Designing a nanobody against a bacterial integrase SAM-like N-terminal domain-containing protein

Target sequence: MSKNIYRGPFKDNLQSYIELKRAVGYKFDTEESNLERFDRFMLQKHPEATALTKEIVLDWCNKKTYEARANQLCRASLIRQFGKYLDSIGIEAYVIPKGYYESFLFRTKRFSSGLEQDISPFA

Starting nanobody, numbered sequentially along the chain: EVQLVESGGGLVQTGDSLRLSCAASGSGVSTGLMAWFRQAPGKQRELVARVKSNGDTGYADFAKVRFTISRDTAKQTVYLQMSSLRPEDTAVYYCAVFNARGSYWGQGTQVTVSS

Predicted structure:
């Protein structure tokens, strides 16, 4: 078992979540790195948290000035899945709805590029 | 702290059935996710089945037809009913609990399926 690299209020849950995901066959390397960023965010901004509240989730997901929309969607997907894990083990967690950050503006820009593709729940 | 004790493993023949038991004790078991994993020699540990505190179950693809996970909340015990066993099911089977404090693992029980 790898050493627990997390230090924030969810450090043990993050370690257990990664263990579970790898035990079901996921490589989970990119996700582990992104969860390290989430861990630092929690340590810096919400060090005493005992629940993954809506306030915390939305603070994590808010678009950064320099951030691509795709990165914001990835951060939202990551915390959505972690929230589902926390709920399954009895920790209060806000599970951000699928598609929360999708907007008509993104679909309009796709049409102006000449691509008429239906956006899947994962795009 | 959670303590887990697996039992019910053994040597069986192809086509046999076996029921594994995992007795859990300690705080946080009743609200935790309970699961069975297995690990064959030289292979990565893999999920077999899991059951949530509300009774919802999930299975790995190889286990969906032949294995059944169940949970007795009064006894804090999780079971794995394995049927139609095959040599490729030979492994150490581990019970696990994932709860608010982290993950807890039993020492494992050996299942060996001879052809």
């Amino acid at each position: 078992m790898s050493k627990n690299i997390y230090r924030g209020p969810f450090k043990d849950n993050l370690q257990s979540y990664i263990e579970l995901k790898r035990a079901v066959g996921y490589k989970f390397d990119t996700e582990e790195s992104n969860l390290e960023r989430f861990d630092r965010f929690m340590l810096q901004k919400h060090p005493e948290a005992t629940a993954l509240t809506k306030e915390i989730v939305l603070d994590w997901c808010n678009k950064k000035t320099y951030e691509a929309r795709a990165n914001q969607l990835c951060r939202a997907s990551l915390i959505r899945q972690f929230g589902k894990y926390l709920d399954s083990i009895g920790i209060e967690a806000y599970v951000i709805p699928k598609g929360y950050y999708e907007s008509f503006l993104f679909r309009t820009k796709r049409f102006s590029s000449g691509l008429e593709q239906d956006i899947s729940p994962f795009a | 702290e959670v303590q887990l004790v697996e039992s019910g493993g053994g040597l069986v023949q192809t086509g046999d059935s076996l029921r594994l038991s995992c007795a859990a004790s300690g705080s946080g078991v009743s609200t935790g996710l309970m699961a069975w994993f297995r690990q064959a020699p030289g292979k990565q540990r893999e999920l077999v089945a899991r059951v949530k505190s509300n009774g919802d179950t999930g299975y790995a693809d190889f286990a969906k037809v032949r294995f059944t996970i169940s949970r007795d909340t009064a006894k804090q015990t999780v079971y794995l009913q394995m049927s139609s066993l095959r040599p490729e099911d030979t492994a150490v089977y581990y019970c696990a609990v994932f709860n608010a404090r982290g993950s807890y693992w039993g020492q494992g029980t050996q299942v060996t399926v001879s052809s």

Every structure and effect on binding described here is a computed prediction, not a measurement.

1. Q: What does S103->L, in the binder's CDR3, do to the starting design? A: It is predicted to be deleterious. S103 hydrogen-bonds to the target's helical residues S16 and E19, and its backbone also bonds to S16. Leucine has no hydroxyl to offer these polar partners, which may explain why the variant cannot be placed reliably on the target. The starting design remains the current lead.

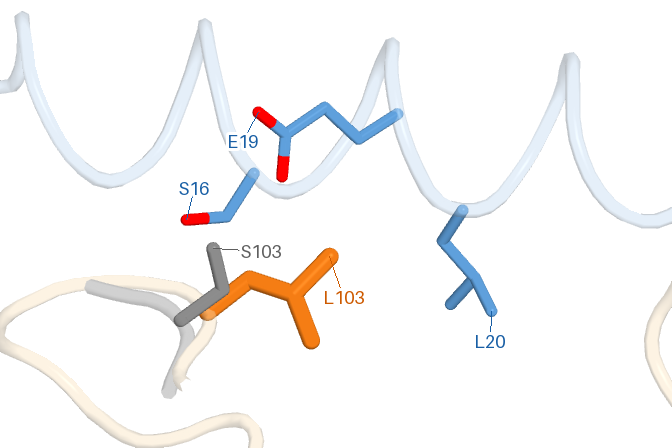
S103->L laid onto the earlier pose near target S16, E19 and L20, with the old side chain gray, the new one orange and target residues blue. These views use one predicted model apiece and draw its polar contacts as dashes; some don't hold up in repeat predictions, and the text doesn't count them.

2. Q: How does the binder respond to L33->S in CDR1? A: Predicted affinity falls, so leucine stays. L33 only grazes the target's L20, S88 and I89, yet with serine the model settles on no dependable pose. A small polar side chain may be a poor match for this partly hydrophobic surface, or leucine may help support its own loop.

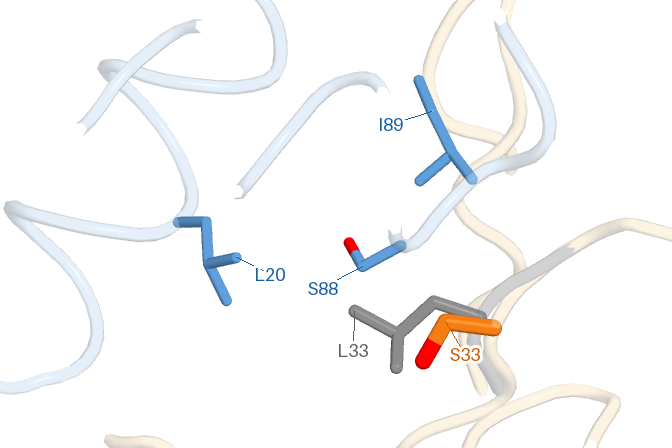
L33->S laid onto the earlier pose, beside target L20, S88 and I89.

3. Q: What comes of N99->L in CDR3? A: The edit brings a predicted loss and is dropped. N99 lies at the edge of the target's N13 and I89, making only faint contact. The leucine variant has an uncertain pose, and such light contacts do not explain why.

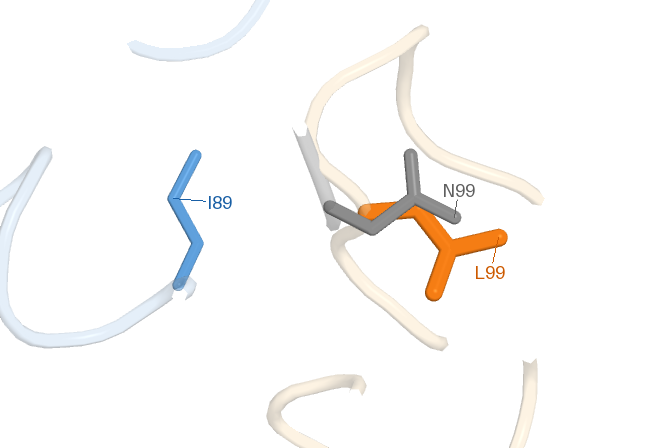
N99->L with target I89.

4. Q: How does F98->V, also in CDR3, fare? A: Predicted affinity decreases, and phenylalanine is kept. The F98 ring rests against the target's L20, and no convincing pose emerges once it is replaced. Valine is hydrophobic too, but probably too short to cover the same surface.

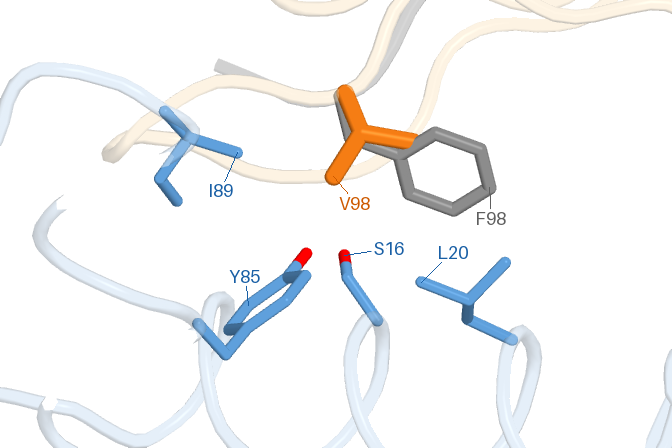
F98->V laid onto the earlier pose, among target S16, L20, Y85 and I89.

5. Q: What happens when S53->A in CDR2 is combined with A100->R in CDR3? A: The pair is predicted to be beneficial, and this variant becomes the current lead. Binder position 53 has no consistent target contact before or after. R100 retains alanine's backbone hydrogen bond to the target's N13 and its packing on I91, and adds a hydrogen bond to the backbone of G90. Meanwhile, binder S103 loses its backbone bond to target S16. Arginine's long reach offers a plausible reason for the gain, but this variant cannot separate the two edits.

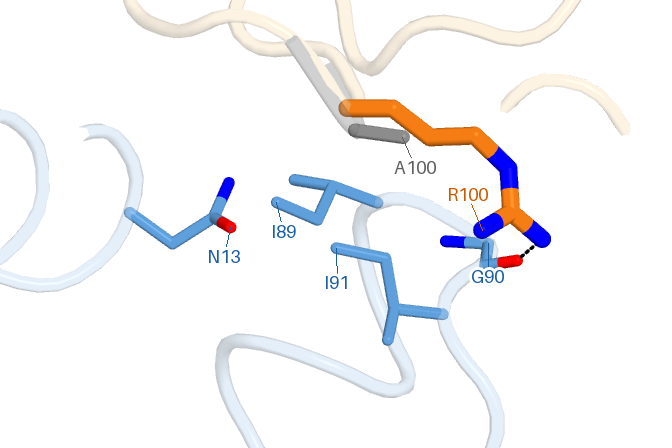
A100->R with target N13, I89, G90 and I91.

6. Q: What is the effect of G102->V in CDR3? A: Predicted affinity falls sharply, and the current lead is unchanged. G102 brushes the target's D12 and S16, whereas the valine variant has no trustworthy pose. A branched side chain may crowd the target helix, or the loop may need a backbone shape that glycine adopts more easily.

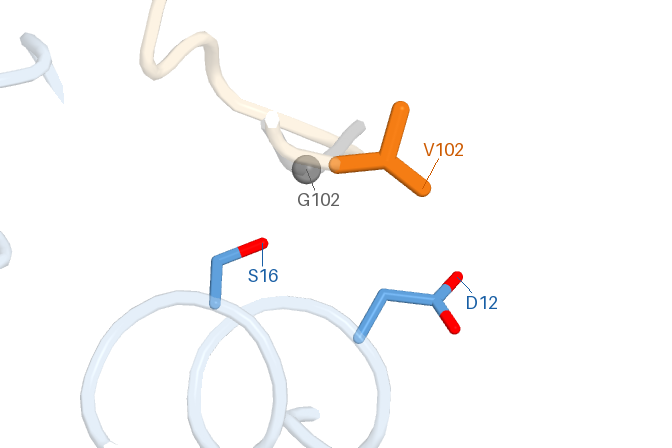
G102->V beside target D12 and S16.

7. Q: How do L33->S and F98->Q perform together? A: They produce a large predicted loss, and neither is kept. In the current lead, L33 packs against the target's F122, and F98 against L20 and Y85. With both made polar, the binder's placement becomes unclear. Losing hydrophobic packing is a likely cause, although the damage cannot be divided between the edits.

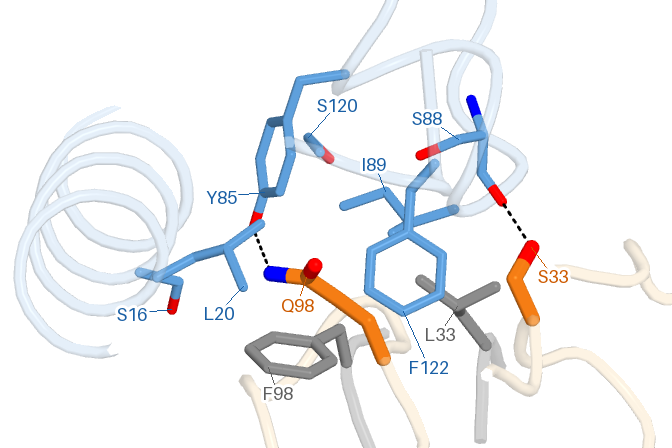
L33->S and F98->Q with nearby target residues, including L20, Y85, I89 and F122.

8. Q: Where does R100->Q leave the binder? A: Predicted affinity decreases, so arginine remains. Q100 preserves the backbone bond to the target's N13 and the packing on I91, but the bond to the G90 backbone disappears. Binder S103 regains its backbone bond to target S16, apparently without making up the difference. Glutamine can donate hydrogen bonds, but it is shorter and uncharged, and may not reach this target loop as well.

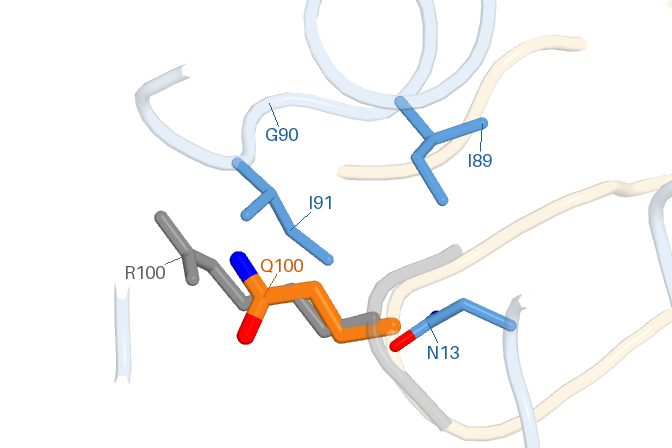
R100->Q with target N13, I89, G90 and I91.

9. Q: What does N99->T do? A: Predicted affinity rises, and the edit joins S53->A and A100->R in the current lead. Like asparagine, threonine only skims the target's N13 and I89. The visible change is nearby, where the backbone of binder S103 bonds to target S16 again. A compact polar residue may shape CDR3 more favorably, an indirect effect that would also fit the earlier result with the bulkier leucine.

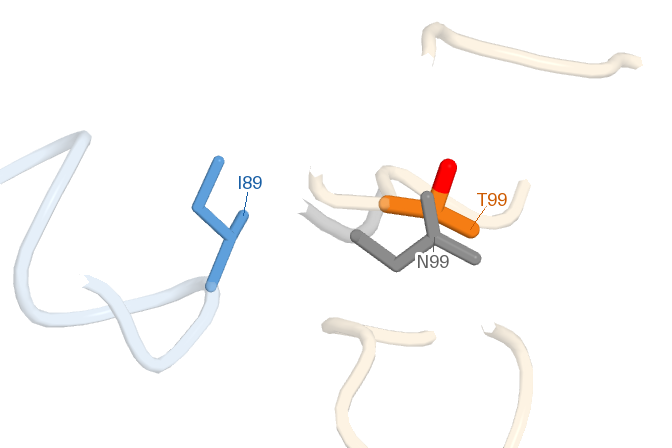
N99->T with target I89.

10. Q: How does F98->Y compare with the current lead? A: It is predicted to be neutral and is not adopted. Tyrosine keeps the packing on the target's L20 and extends it to S16 and Y85, while the pose shifts. In the binder's framework, F37 moves from target V24 to A23, L47 picks up V24, and W105 loses A23. These exchanges seem to cancel out. Taken with the valine variant, this suggests that position 98 needs a large ring and tolerates an added hydroxyl.

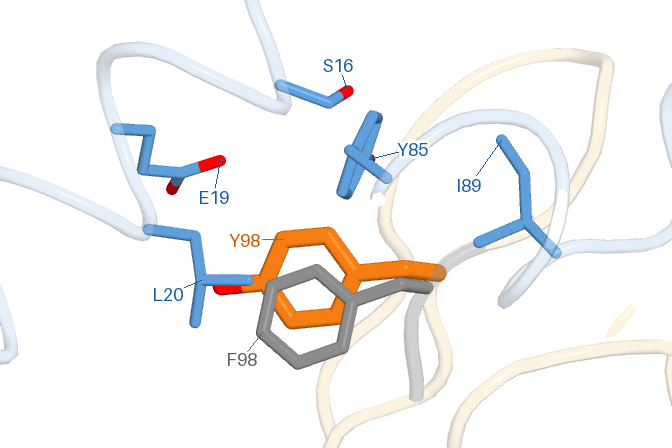
F98->Y among target S16, E19, L20, Y85 and I89.

11. Q: What follows from G58->S in CDR2? A: Predicted affinity is essentially unchanged, and glycine stays. Neither residue makes lasting contact with the target, so the added hydroxyl presumably has little to gain or disturb.

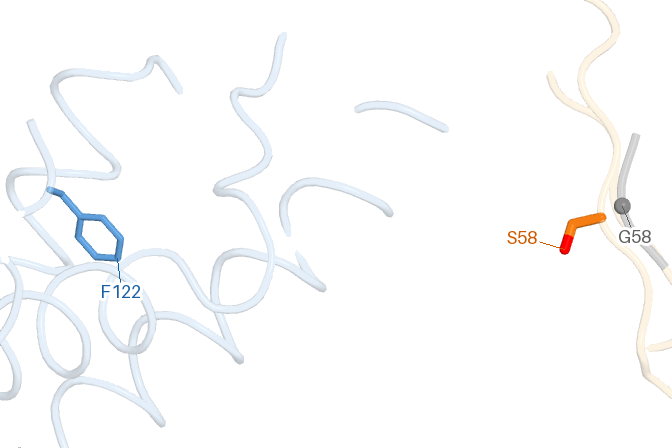
G58->S with target F122.

12. Q: How does the design take R100->G? A: This edit is predicted to be deleterious and is discarded. The backbone bond to the target's N13 survives, since it needs no side chain. The packing on I91 and the bond to G90 both go, as does the backbone bond from binder S103 to target S16. Alongside the glutamine variant, this suggests that arginine's side chain contributes something the backbone alone cannot supply.

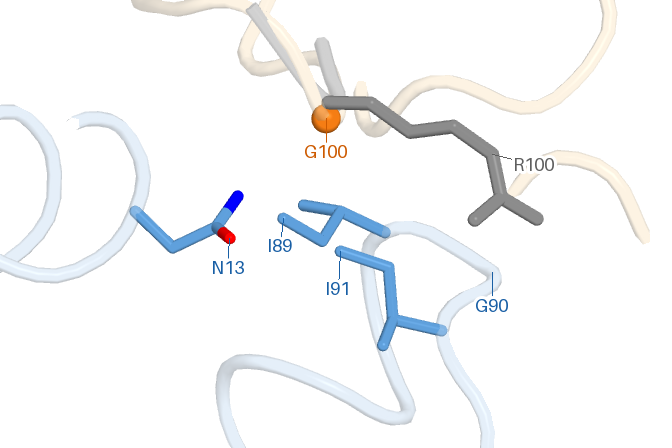
R100->G with target N13, I89, G90 and I91.

13. Q: What is the result of T99->L? A: Predicted affinity drops steeply, leaving threonine in place. Both residues make only glancing contact with the target's N13 and I89, so the contacts do not account for the loss. Leucine has now fared worse than both asparagine and threonine here, perhaps because its hydrophobic bulk disturbs the arrangement of CDR3.

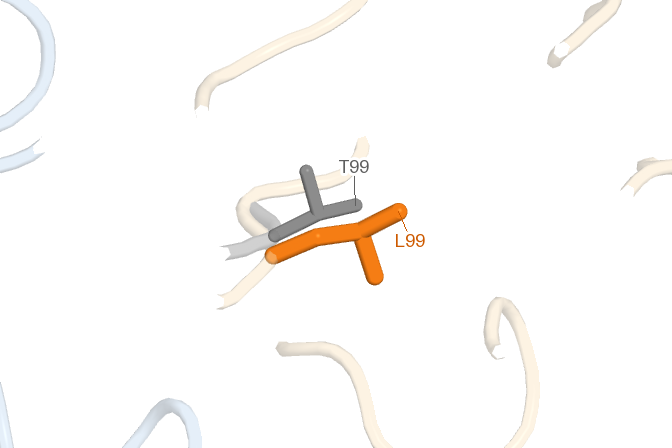
T99->L, with no target residue close enough to be drawn.

14. Q: What does T31->L in CDR1 bring? A: It brings a large predicted gain and is carried into the current lead. T31 lightly touches the target's I89, while L31 has no persistent target contact at all. Elsewhere, binder L33 now packs on I89, and framework Q44 packs on target V24 and hydrogen-bonds to the backbone of A23. The bond from binder R100 to target G90 is lost, along with the backbone bond from binder S103 to target S16. The benefit therefore looks indirect: leucine may reshape CDR1 and change how the whole nanobody sits.

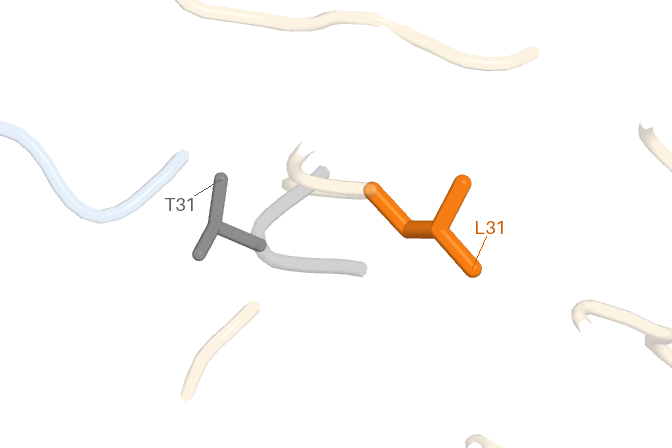
T31->L, with no target residue near enough to be shown.

15. Q: How does A53->P in CDR2 turn out? A: Predicted affinity decreases greatly, and alanine is retained. In the current lead, A53 packs on the target's I89 and forms a backbone-to-backbone hydrogen bond with S88. Proline keeps the packing but loses the bond, plausibly because it has no backbone NH and restricts the loop. Binder Q44 also loses its hold on target A23, V24 and G25, although S103 recovers its backbone bond to target S16.

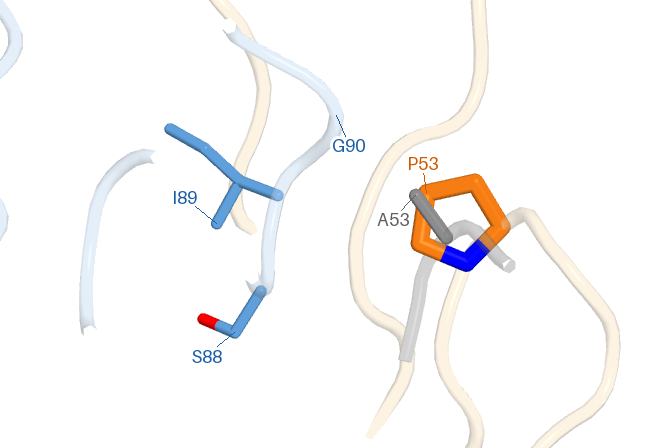
A53->P beside target S88, I89 and G90.

16. Q: What does Y59->R, in CDR2, do to the current lead? A: The edit is predicted to be neutral and is not taken forward. Neither tyrosine nor arginine engages the target consistently, which probably explains why so different a side chain matters so little.

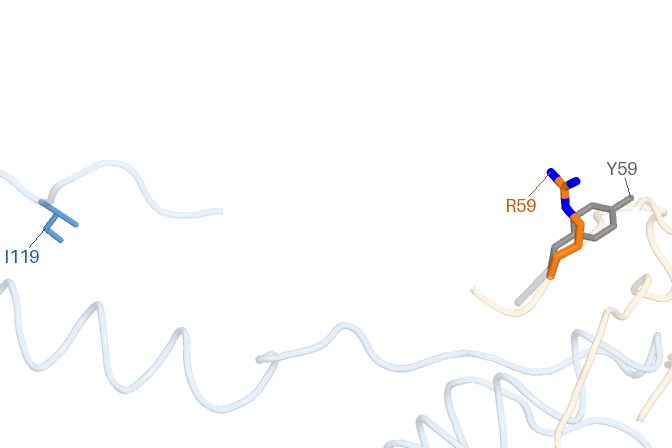
Y59->R with target I119.

17. Q: What happens with G32->W in CDR1? A: Predicted affinity falls, and glycine is kept. G32 makes slight contact with the target's S88 and I89, but tryptophan finds no stable contact despite its size. Binder Q44 also loses its bond to the backbone of target A23. The large ring, or the loss of glycine's flexibility, may unsettle CDR1 and shift the binder.

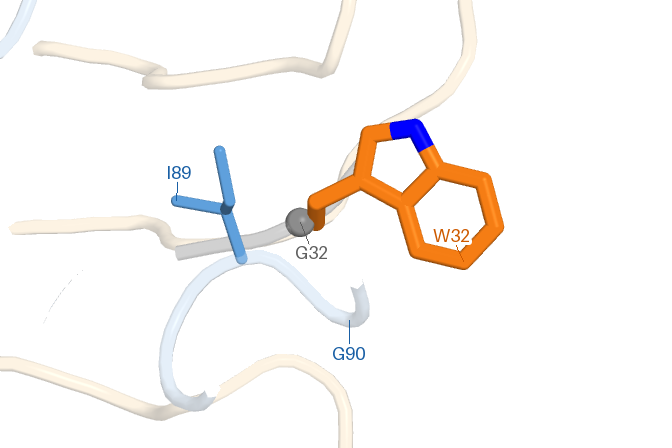
G32->W near target I89 and G90.

The best design overall is variant 14, which carries T31->L, S53->A, N99->T and A100->R. Its predicted affinity is far above that of the starting design, and its interface is modelled with confidence.

Final sequence: EVQLVESGGGLVQTGDSLRLSCAASGSGVSLGLMAWFRQAPGKQRELVARVKANGDTGYADFAKVRFTISRDTAKQTVYLQMSSLRPEDTAVYYCAVFTRRGSYWGQGTQVTVSS

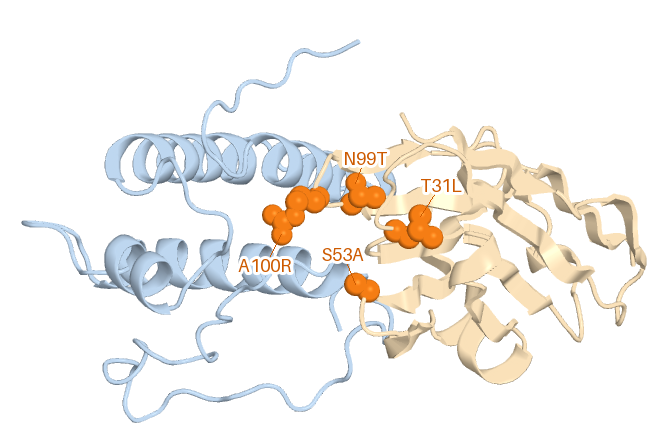
The whole final complex, with the target pale blue, the binder pale orange and side chains that differ from the start as orange spheres.

For this target, the predictions favor hydrophobic packing bordered by hydrogen bonds. An aromatic ring at binder position 98, phenylalanine or tyrosine, covers the target's L20 and Y85, while leucine at 33 lies against S88 and I89. The framework shares the work, though these positions are untested: F37 packs on target L20 and V24, R45 and W105 on A23, and L47 on P121. Binder Q44 bonds to the A23 backbone and rests on V24 and G25.

In CDR3, the predictions favor a compact polar threonine at 99, a long arginine at 100, glycine at 102 and serine at 103. The backbones of T99 and R100 bond to the target's N13. In the final model, R100 also packs on target I91 and bonds to the backbone of T50, and S103 bonds to E19. In CDR2, K52 packs on target S88, and A53 pairs with the S88 backbone while touching I89. Leucine is favored at binder position 31, apparently for an indirect effect, whereas the edits tried at 58 and 59 make little predicted difference.

The predictions argue against shrinking the binder's side chains at 33, 98 or 100, putting leucine at 99 or 103, adding bulk to the glycines at 32 or 102, and placing proline at 53.